# Minibinder changes against a Pseudomonadota phage tail assembly protein

The target is a phage tail assembly protein from Pseudomonadota, possibly a single domain of it.

Target sequence: MNQTHSQQIIAGHITVQLRQATTFNGVLRDSLTLRAPLVRDIRNAQRLTSDETEREMQLFASLAEVSVAELEGMAWRDYRRLQEAYFRLAADDDTGAGPTAPIAATAG

Starting binder sequence: SSRRLRRILERVVRRLSRRYGHAAQFLIARIRRAYPRATRTESEEEAEAFLRELERIAGLSDASDVSREMTAVIDRVQ

In silico complex, binder last:
Amino acid sequence: MNQTHSQQIIAGHITVQLRQATTFNGVLRDSLTLRAPLVRDIRNAQRLTSDETEREMQLFASLAEVSVAELEGMAWRDYRRLQEAYFRLAADDDTGAGPTAPIAATAG
Amino acid sequence: SSRRLRRILERVVRRLSRRYGHAAQFLIARIRRAYPRATRTESEEEAEAFLRELERIAGLSDASDVSREMTAVIDRVQ
Repeated sequence: MNQTHSQQIIAGHITVQLRQATTFNGVLRDSLTLRAPLVRDIRNAQRLTSDETEREMQLFASLAEVSVAELEGMAWRDYRRLQEAYFRLAADDDTGAGPTAPIAATAG
Repeated sequence: SSRRLRRILERVVRRLSRRYGHAAQFLIARIRRAYPRATRTESEEEAEAFLRELERIAGLSDASDVSREMTAVIDRVQ
């Protein structure tokens, strides 16, 4: 049972509970919601920078509709939770790239 | 030895890329950044154990387990 890690994907979004409340868009929040990335979101972030760390923050800022500067104000462990939530959200089958079990695709 | 470790690293990266595509891009970046730290600051045996653990985790069936477990392993060398 993964309740502490089981932030559920609901309608293509994941809400991350923050252990340290942080100000986003002028409001102190104890949660942050990411939407599922579109191909356009990923391409836009790639065009902004070649640095992987900056690209991640740019993409997360876009998906959460906040600024990079505001993300930089997060507690580190909350940012780690954001990274985990993004991975789960992006790995969901809604992106069309879902987990490819070693079945038909690898049987070649 | 350094060639063998690099081969394990690239195998882990390939598995994550094939299975998760773009979803794994940042996780892969973190693994690649952790690799020189593991090989510089650990014994060869410890560096191999780090990579073998990542390889085991890459084979877990649940994507949330993969992300969580890999992050924990990566943080141990950073």

Nothing here has been tested at the bench, and every structure and effect on binding is a model's prediction.

## A24Q

Set against the running best, which at this point is the starting design, the A24Q mutant is predicted to bind far more weakly. Ala24, in binder helix 2, only grazes the target's Phe87. With glutamine there, the model cannot place the binder reliably. A longer, polar side chain probably finds neither room nor a hydrogen-bond partner beside that ring. The change is dropped.

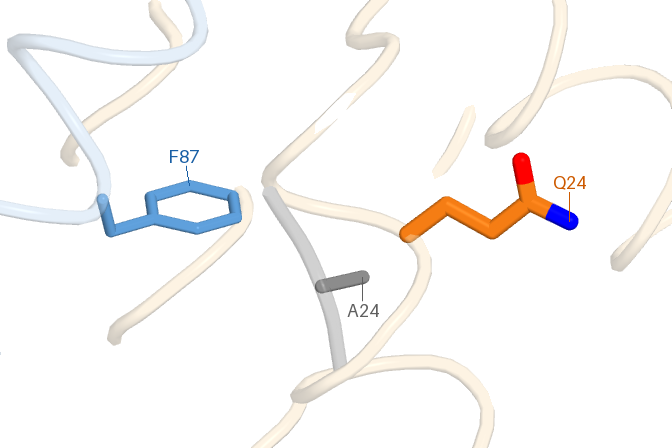
Close-up of A24Q near target Phe87, with the old side chain in gray, the new one in orange and target residues in blue. Throughout, dashed lines are the polar contacts of just the one model drawn; the discussion ignores those that don't recur across predictions.

## Y20W

After Y20W, the binder is expected to bind much as before. Tyr20, in helix 1, rests against the target's Phe87 and Ala91, and tryptophan does the same. Elsewhere, binder Ala63 meets target Phe87 and binder Ser67 meets target Glu84, without a net benefit. This nonpolar patch seems to accept either aromatic ring. Tyr20 stays.

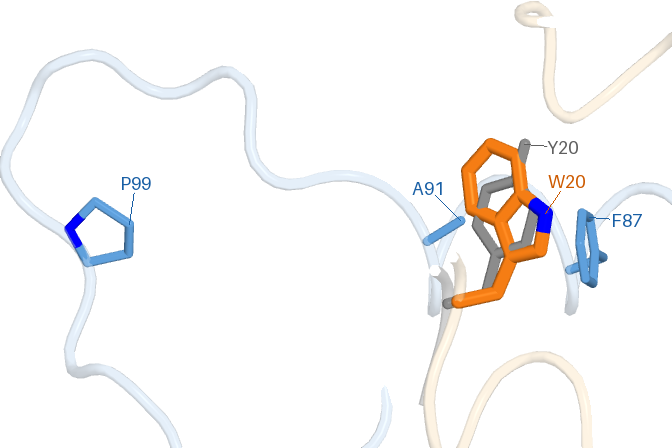
Close-up of Y20W with target Phe87, Ala91 and Pro99.

## Q25F

Q25F appears, in the model, to impair binding. Gln25 of helix 2 makes only light contact with the target's Gln46, Arg55 and Tyr86, and the phenylalanine mutant has no dependable docked structure. A rigid, hydrophobic ring may fit this fairly polar edge less well than a flexible amide does. The running best keeps Gln25.

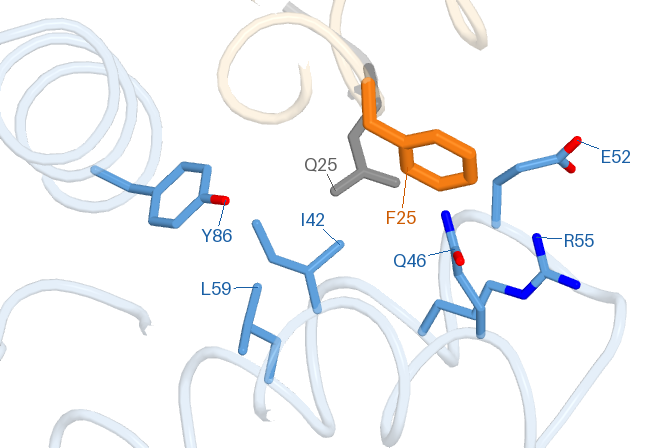
Close-up of Q25F with nearby target residues, including Gln46, Arg55 and Tyr86.

## A23F

Compared with the running best, the A23F mutant has far poorer predicted binding. Ala23 in helix 2 nestles against the target's Ala90 and Ala91, and no convincing complex emerges once it becomes phenylalanine. Methyl groups let helices approach closely, so a bulky ring likely holds the surfaces apart despite being nonpolar. The change is discarded.

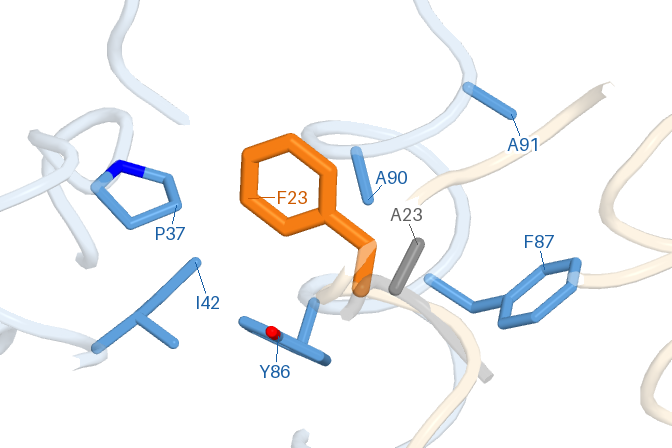
Close-up of A23F with target residues including Tyr86, Phe87, Ala90 and Ala91.

## F26Y

With F26Y, the binder is predicted to bind more loosely. Phe26 in helix 2 lies among the target's Arg55, Glu56, Leu59 and Tyr86. Tyrosine adds only a hydroxyl, yet the binder's placement becomes uncertain. The site presumably favors a nonpolar ring against the leucine, the tyrosine and the carbon stems of the charged residues, where a hydroxyl could be crowded or cut off from water. Phe26 is retained.

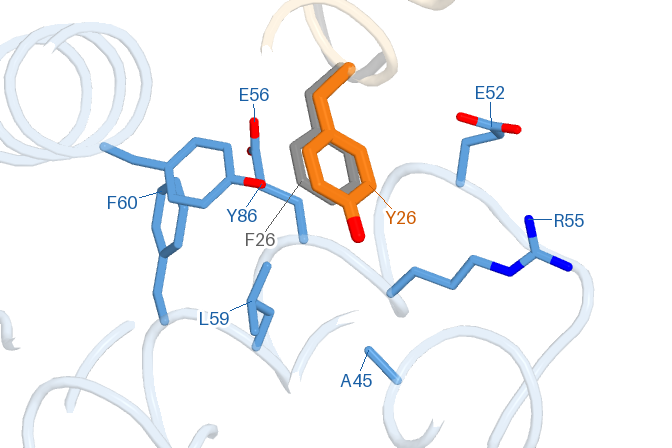
Close-up of F26Y with target residues including Arg55, Glu56, Leu59 and Tyr86.

## R19Y

R19Y appears to weaken the computed binding. Arg19 in helix 1 brushes the target's Pro99, whereas tyrosine brushes target Ile103 instead. The binder also shifts, and its Ala63 comes against target Phe87. The ring finds no substantial packing, and the shift may be unfavorable, but the contacts offer no clear cause for the loss. Arg19 remains.

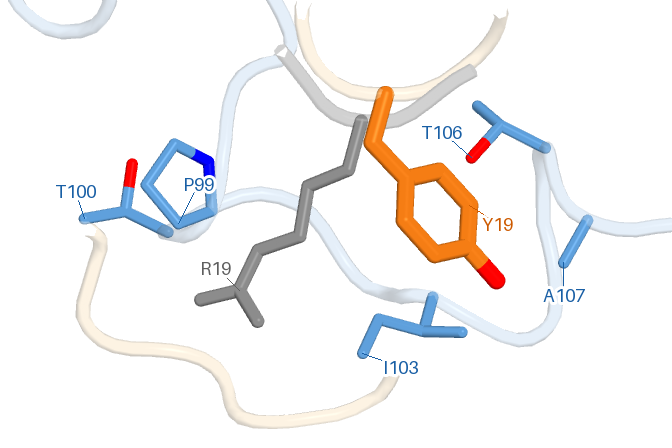
Close-up of R19Y with target residues including Pro99 and Ile103.

## R30S

Next to the running best, the R30S mutant is modelled as a far weaker binder. Arg30 of helix 2 lies against the target's Gln83 and forms a hydrogen bond with it. With serine, the model settles on no trustworthy arrangement. Serine is polar but probably too short to reach Gln83 or replace the packing of arginine's long chain. The change is not kept.

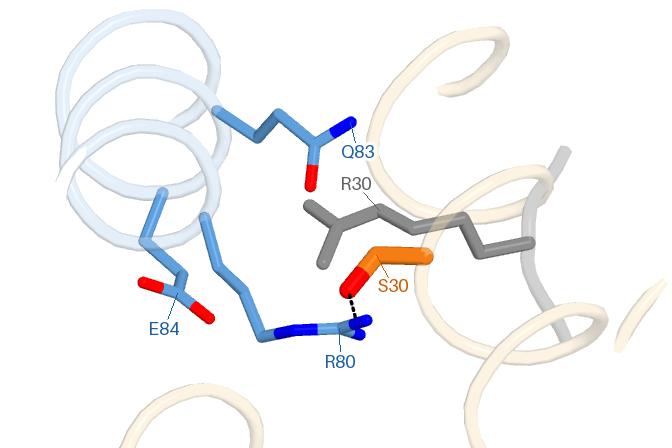
Close-up of R30S with target Arg80, Gln83 and Glu84.

## F26D

After F26D, the binder is expected to bind far more loosely. Phenylalanine's contacts with the target's Arg55, Glu56, Leu59 and Tyr86 give way to a complex that cannot be modelled with confidence. Aspartate removes the ring and would put a negative charge near target Glu56. Together with F26Y, this suggests that the site dislikes polar groups, especially when the ring is lost too. Phe26 stays.

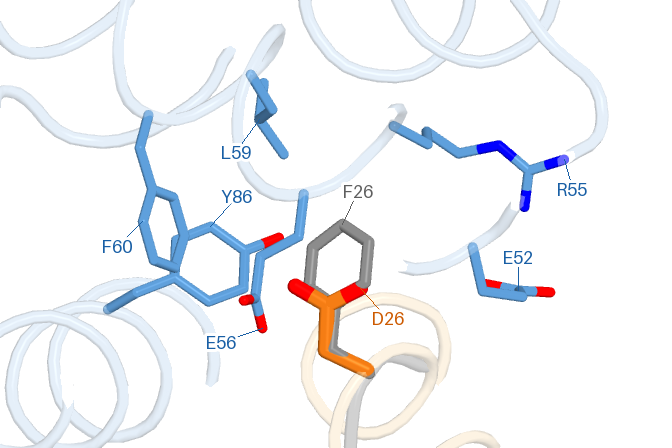
Close-up of F26D, with the mutant laid onto the earlier design's pose, showing target residues including Arg55, Glu56, Leu59 and Tyr86.

## T71A

T71A appears to have no real effect on predicted binding. In helix 4, threonine and alanine alike just skim the target's Arg80 and Glu84. Binder Ser64 gains a hydrogen bond to target Arg88, with no overall advantage. Threonine's hydroxyl and methyl seem to contribute little in this design, and the running best is unchanged.

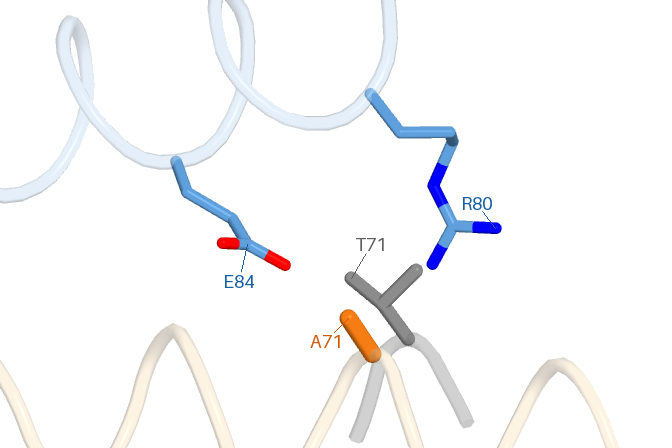
Close-up of T71A with target Arg80 and Glu84.

## A23Q

The A23Q mutant is set against the running best, and its computed binding is far inferior. Where the binder's Ala23 fits against target Ala90 and Ala91, glutamine leaves no credible binding position. An aromatic ring and a flexible polar chain both cause large losses here, which points to size as the likely shared problem. Ala23 is kept.

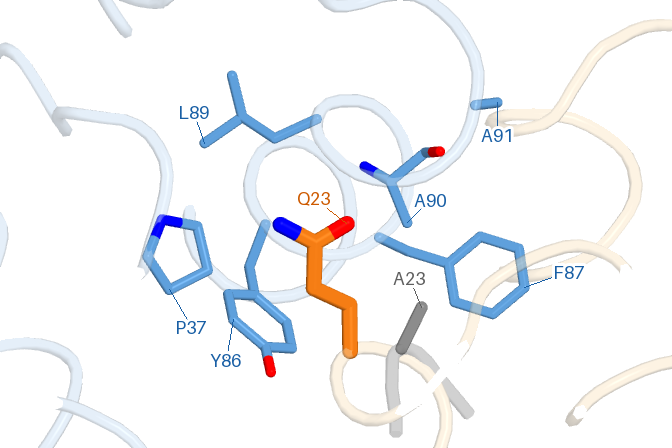
Close-up of A23Q with target residues including Phe87, Ala90 and Ala91.

## R19Q

With R19Q, the binder is predicted to bind about as before. Arginine's faint contact with the target's Pro99 disappears, and glutamine finds no lasting partner. Neither that contact nor the positive charge seems necessary, so the loss with R19Y more likely comes from adding tyrosine than from removing arginine. The change brings no gain and is set aside.

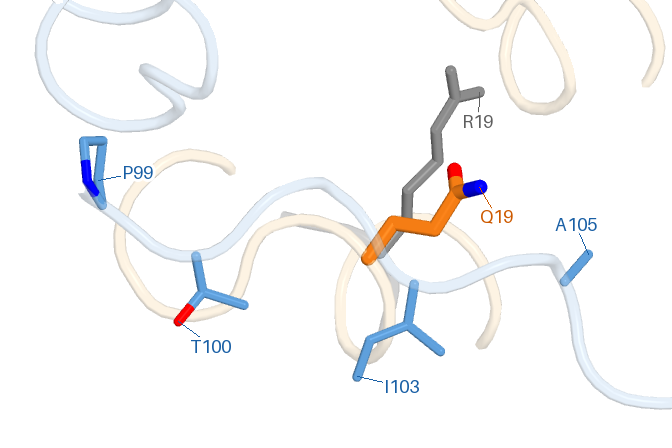
Close-up of R19Q with target Pro99, Thr100, Ile103 and Ala105.

## R30L

R30L appears to impair binding in the prediction. Arginine's hydrogen bond and packing with the target's Gln83 are gone, and leucine makes no consistent contact with the target. The binder moves: its Phe26 leaves target Arg55, Glu56 and Leu59 for Gln83, while its His22 meets target Tyr86 and hydrogen-bonds to it.

Those new contacts evidently do not make up the loss. Taken with R30S, the result suggests that a long side chain with a polar tip helps hold helix 2 in place. Arg30 is retained.

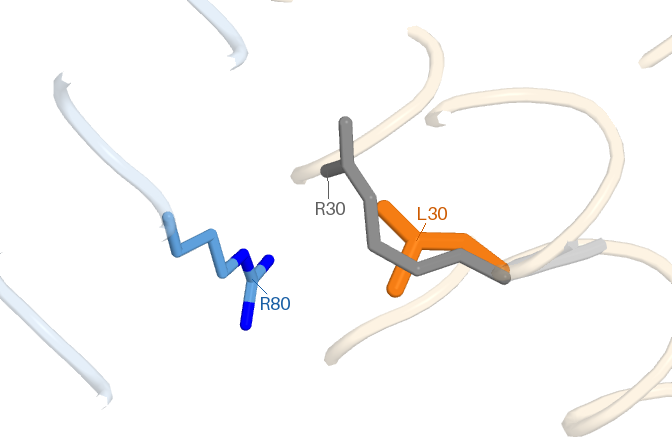
Close-up of R30L, with the old binder laid onto the new pose, showing target Arg80.

## S67G

Against the running best, the S67G mutant shows better predicted binding. Ser67 in helix 4 sits against the target's Phe87, while glycine only lightly touches Phe87 and Glu84. The neighboring binder residue, Arg68, now leans on target Glu84. Glycine usually costs helix stability, but removing serine's side chain may let this stretch settle more favorably against the target. The mutant becomes the running best.

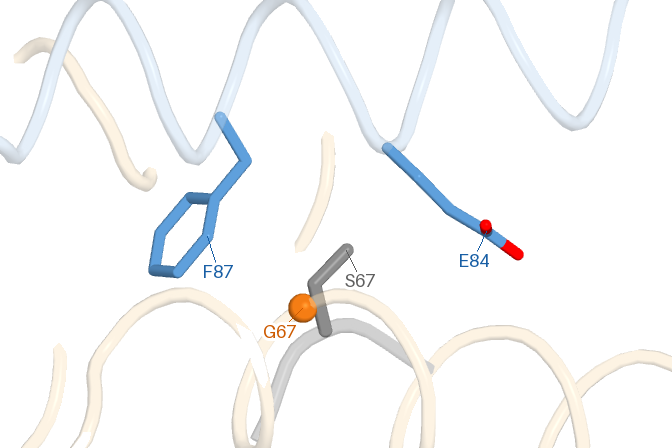
Close-up of S67G with target Glu84 and Phe87.

## Y20E

After Y20E, the binder is expected to bind far more loosely than the running best, which now carries Gly67. The binder's Tyr20 covers target Phe87 and Ala91, and the glutamate mutant cannot be docked with any certainty. Since tryptophan is tolerated here, the patch probably needs a broad hydrophobic face, which a charged carboxylate cannot supply. The change is dropped.

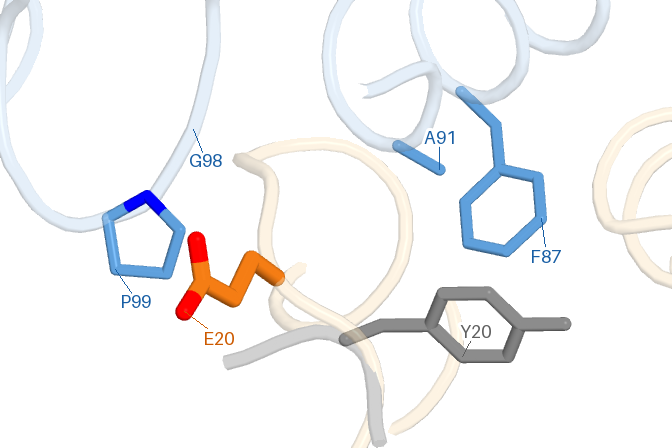
Close-up of Y20E, with the mutant laid onto the earlier design's pose, showing target Phe87, Ala91, Gly98 and Pro99.

## G67H

G67H appears to improve the modelled binding. Glycine only skims the target's Glu84 and Phe87, whereas histidine lies firmly against both and against Gln83. Binder Arg68 now forms a salt bridge with target Glu84, although binder Leu27 and Val66 lose their contacts with target Phe87.

Histidine's flat, polar ring plausibly suits a spot where aromatic and polar residues meet. Because both glycine and histidine improve on serine, small size alone cannot be what this position needs. Both gains come with a closer tie between Arg68 and Glu84, which may be part of the reason. His67 is carried forward.

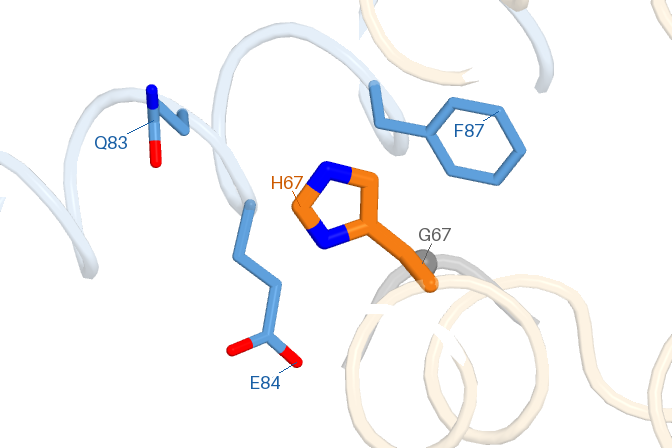
Close-up of G67H with target Gln83, Glu84 and Phe87.

## S64G

The S64G mutant is compared with the running best, now carrying His67, and its predicted binding is superior. Ser64 in helix 4 touches the target's Arg88 and hydrogen-bonds to it, while glycine makes only glancing contact with Arg88 and Glu84. Meanwhile, binder Leu27 regains its contact with target Phe87, and binder Ala63 joins it there. Removing the side chain may allow closer nonpolar packing that is worth more than the hydrogen bond. The change is kept.

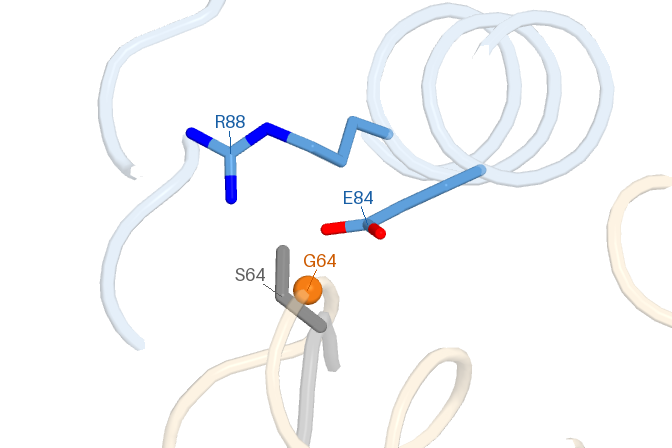
Close-up of S64G with target Glu84 and Arg88.

## The resulting design

The best design overall carries S64G and S67H, the latter reached by way of glycine. It is predicted to bind far better than the starting design, and its interface is modelled with confidence.

Final binder sequence: SSRRLRRILERVVRRLSRRYGHAAQFLIARIRRAYPRATRTESEEEAEAFLRELERIAGLSDAGDVHREMTAVIDRVQ

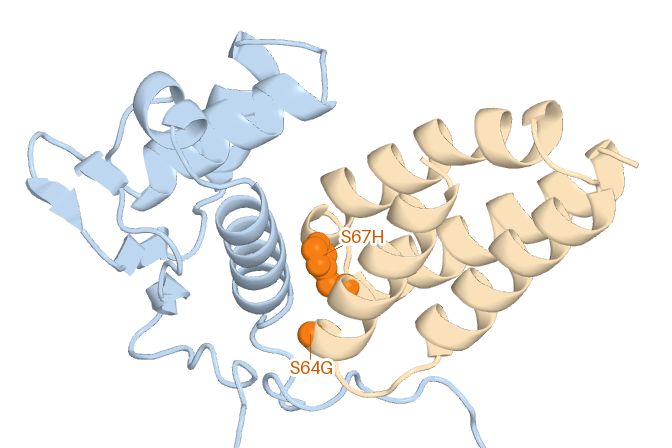
The whole final complex, with the target in pale blue, the binder in pale orange and the side chains that differ from the start as orange spheres.

## What the predictions favor for this target

The predictions favor a nonpolar core around the target's Phe87, Ala90 and Ala91. On the binder, that means an aromatic residue at position 20, alanine at 23 and 24, and Leu27 and Ala63 against Phe87. Position 26 favors phenylalanine for the site formed by target Arg55, Glu56, Leu59 and Tyr86.

Arginine is preferred at binder position 30, with a caveat: in the final model it no longer hydrogen-bonds to target Gln83 and sits near the like-charged target Arg80. In helix 4, the predictions favor glycine at 64 and histidine at 67. Salt bridges flank this region, joining binder Asp62, Arg68 and Asp75 to target Arg88, Glu84 and Arg80 respectively, though none is tested by changing its residues.

The changes to avoid, by these predictions, are larger side chains at binder positions 23 and 24, a negative charge at 20 or 26, and even an added hydroxyl at 26. Serine or leucine at 30, tyrosine at 19 and phenylalanine at 25 are also disfavored.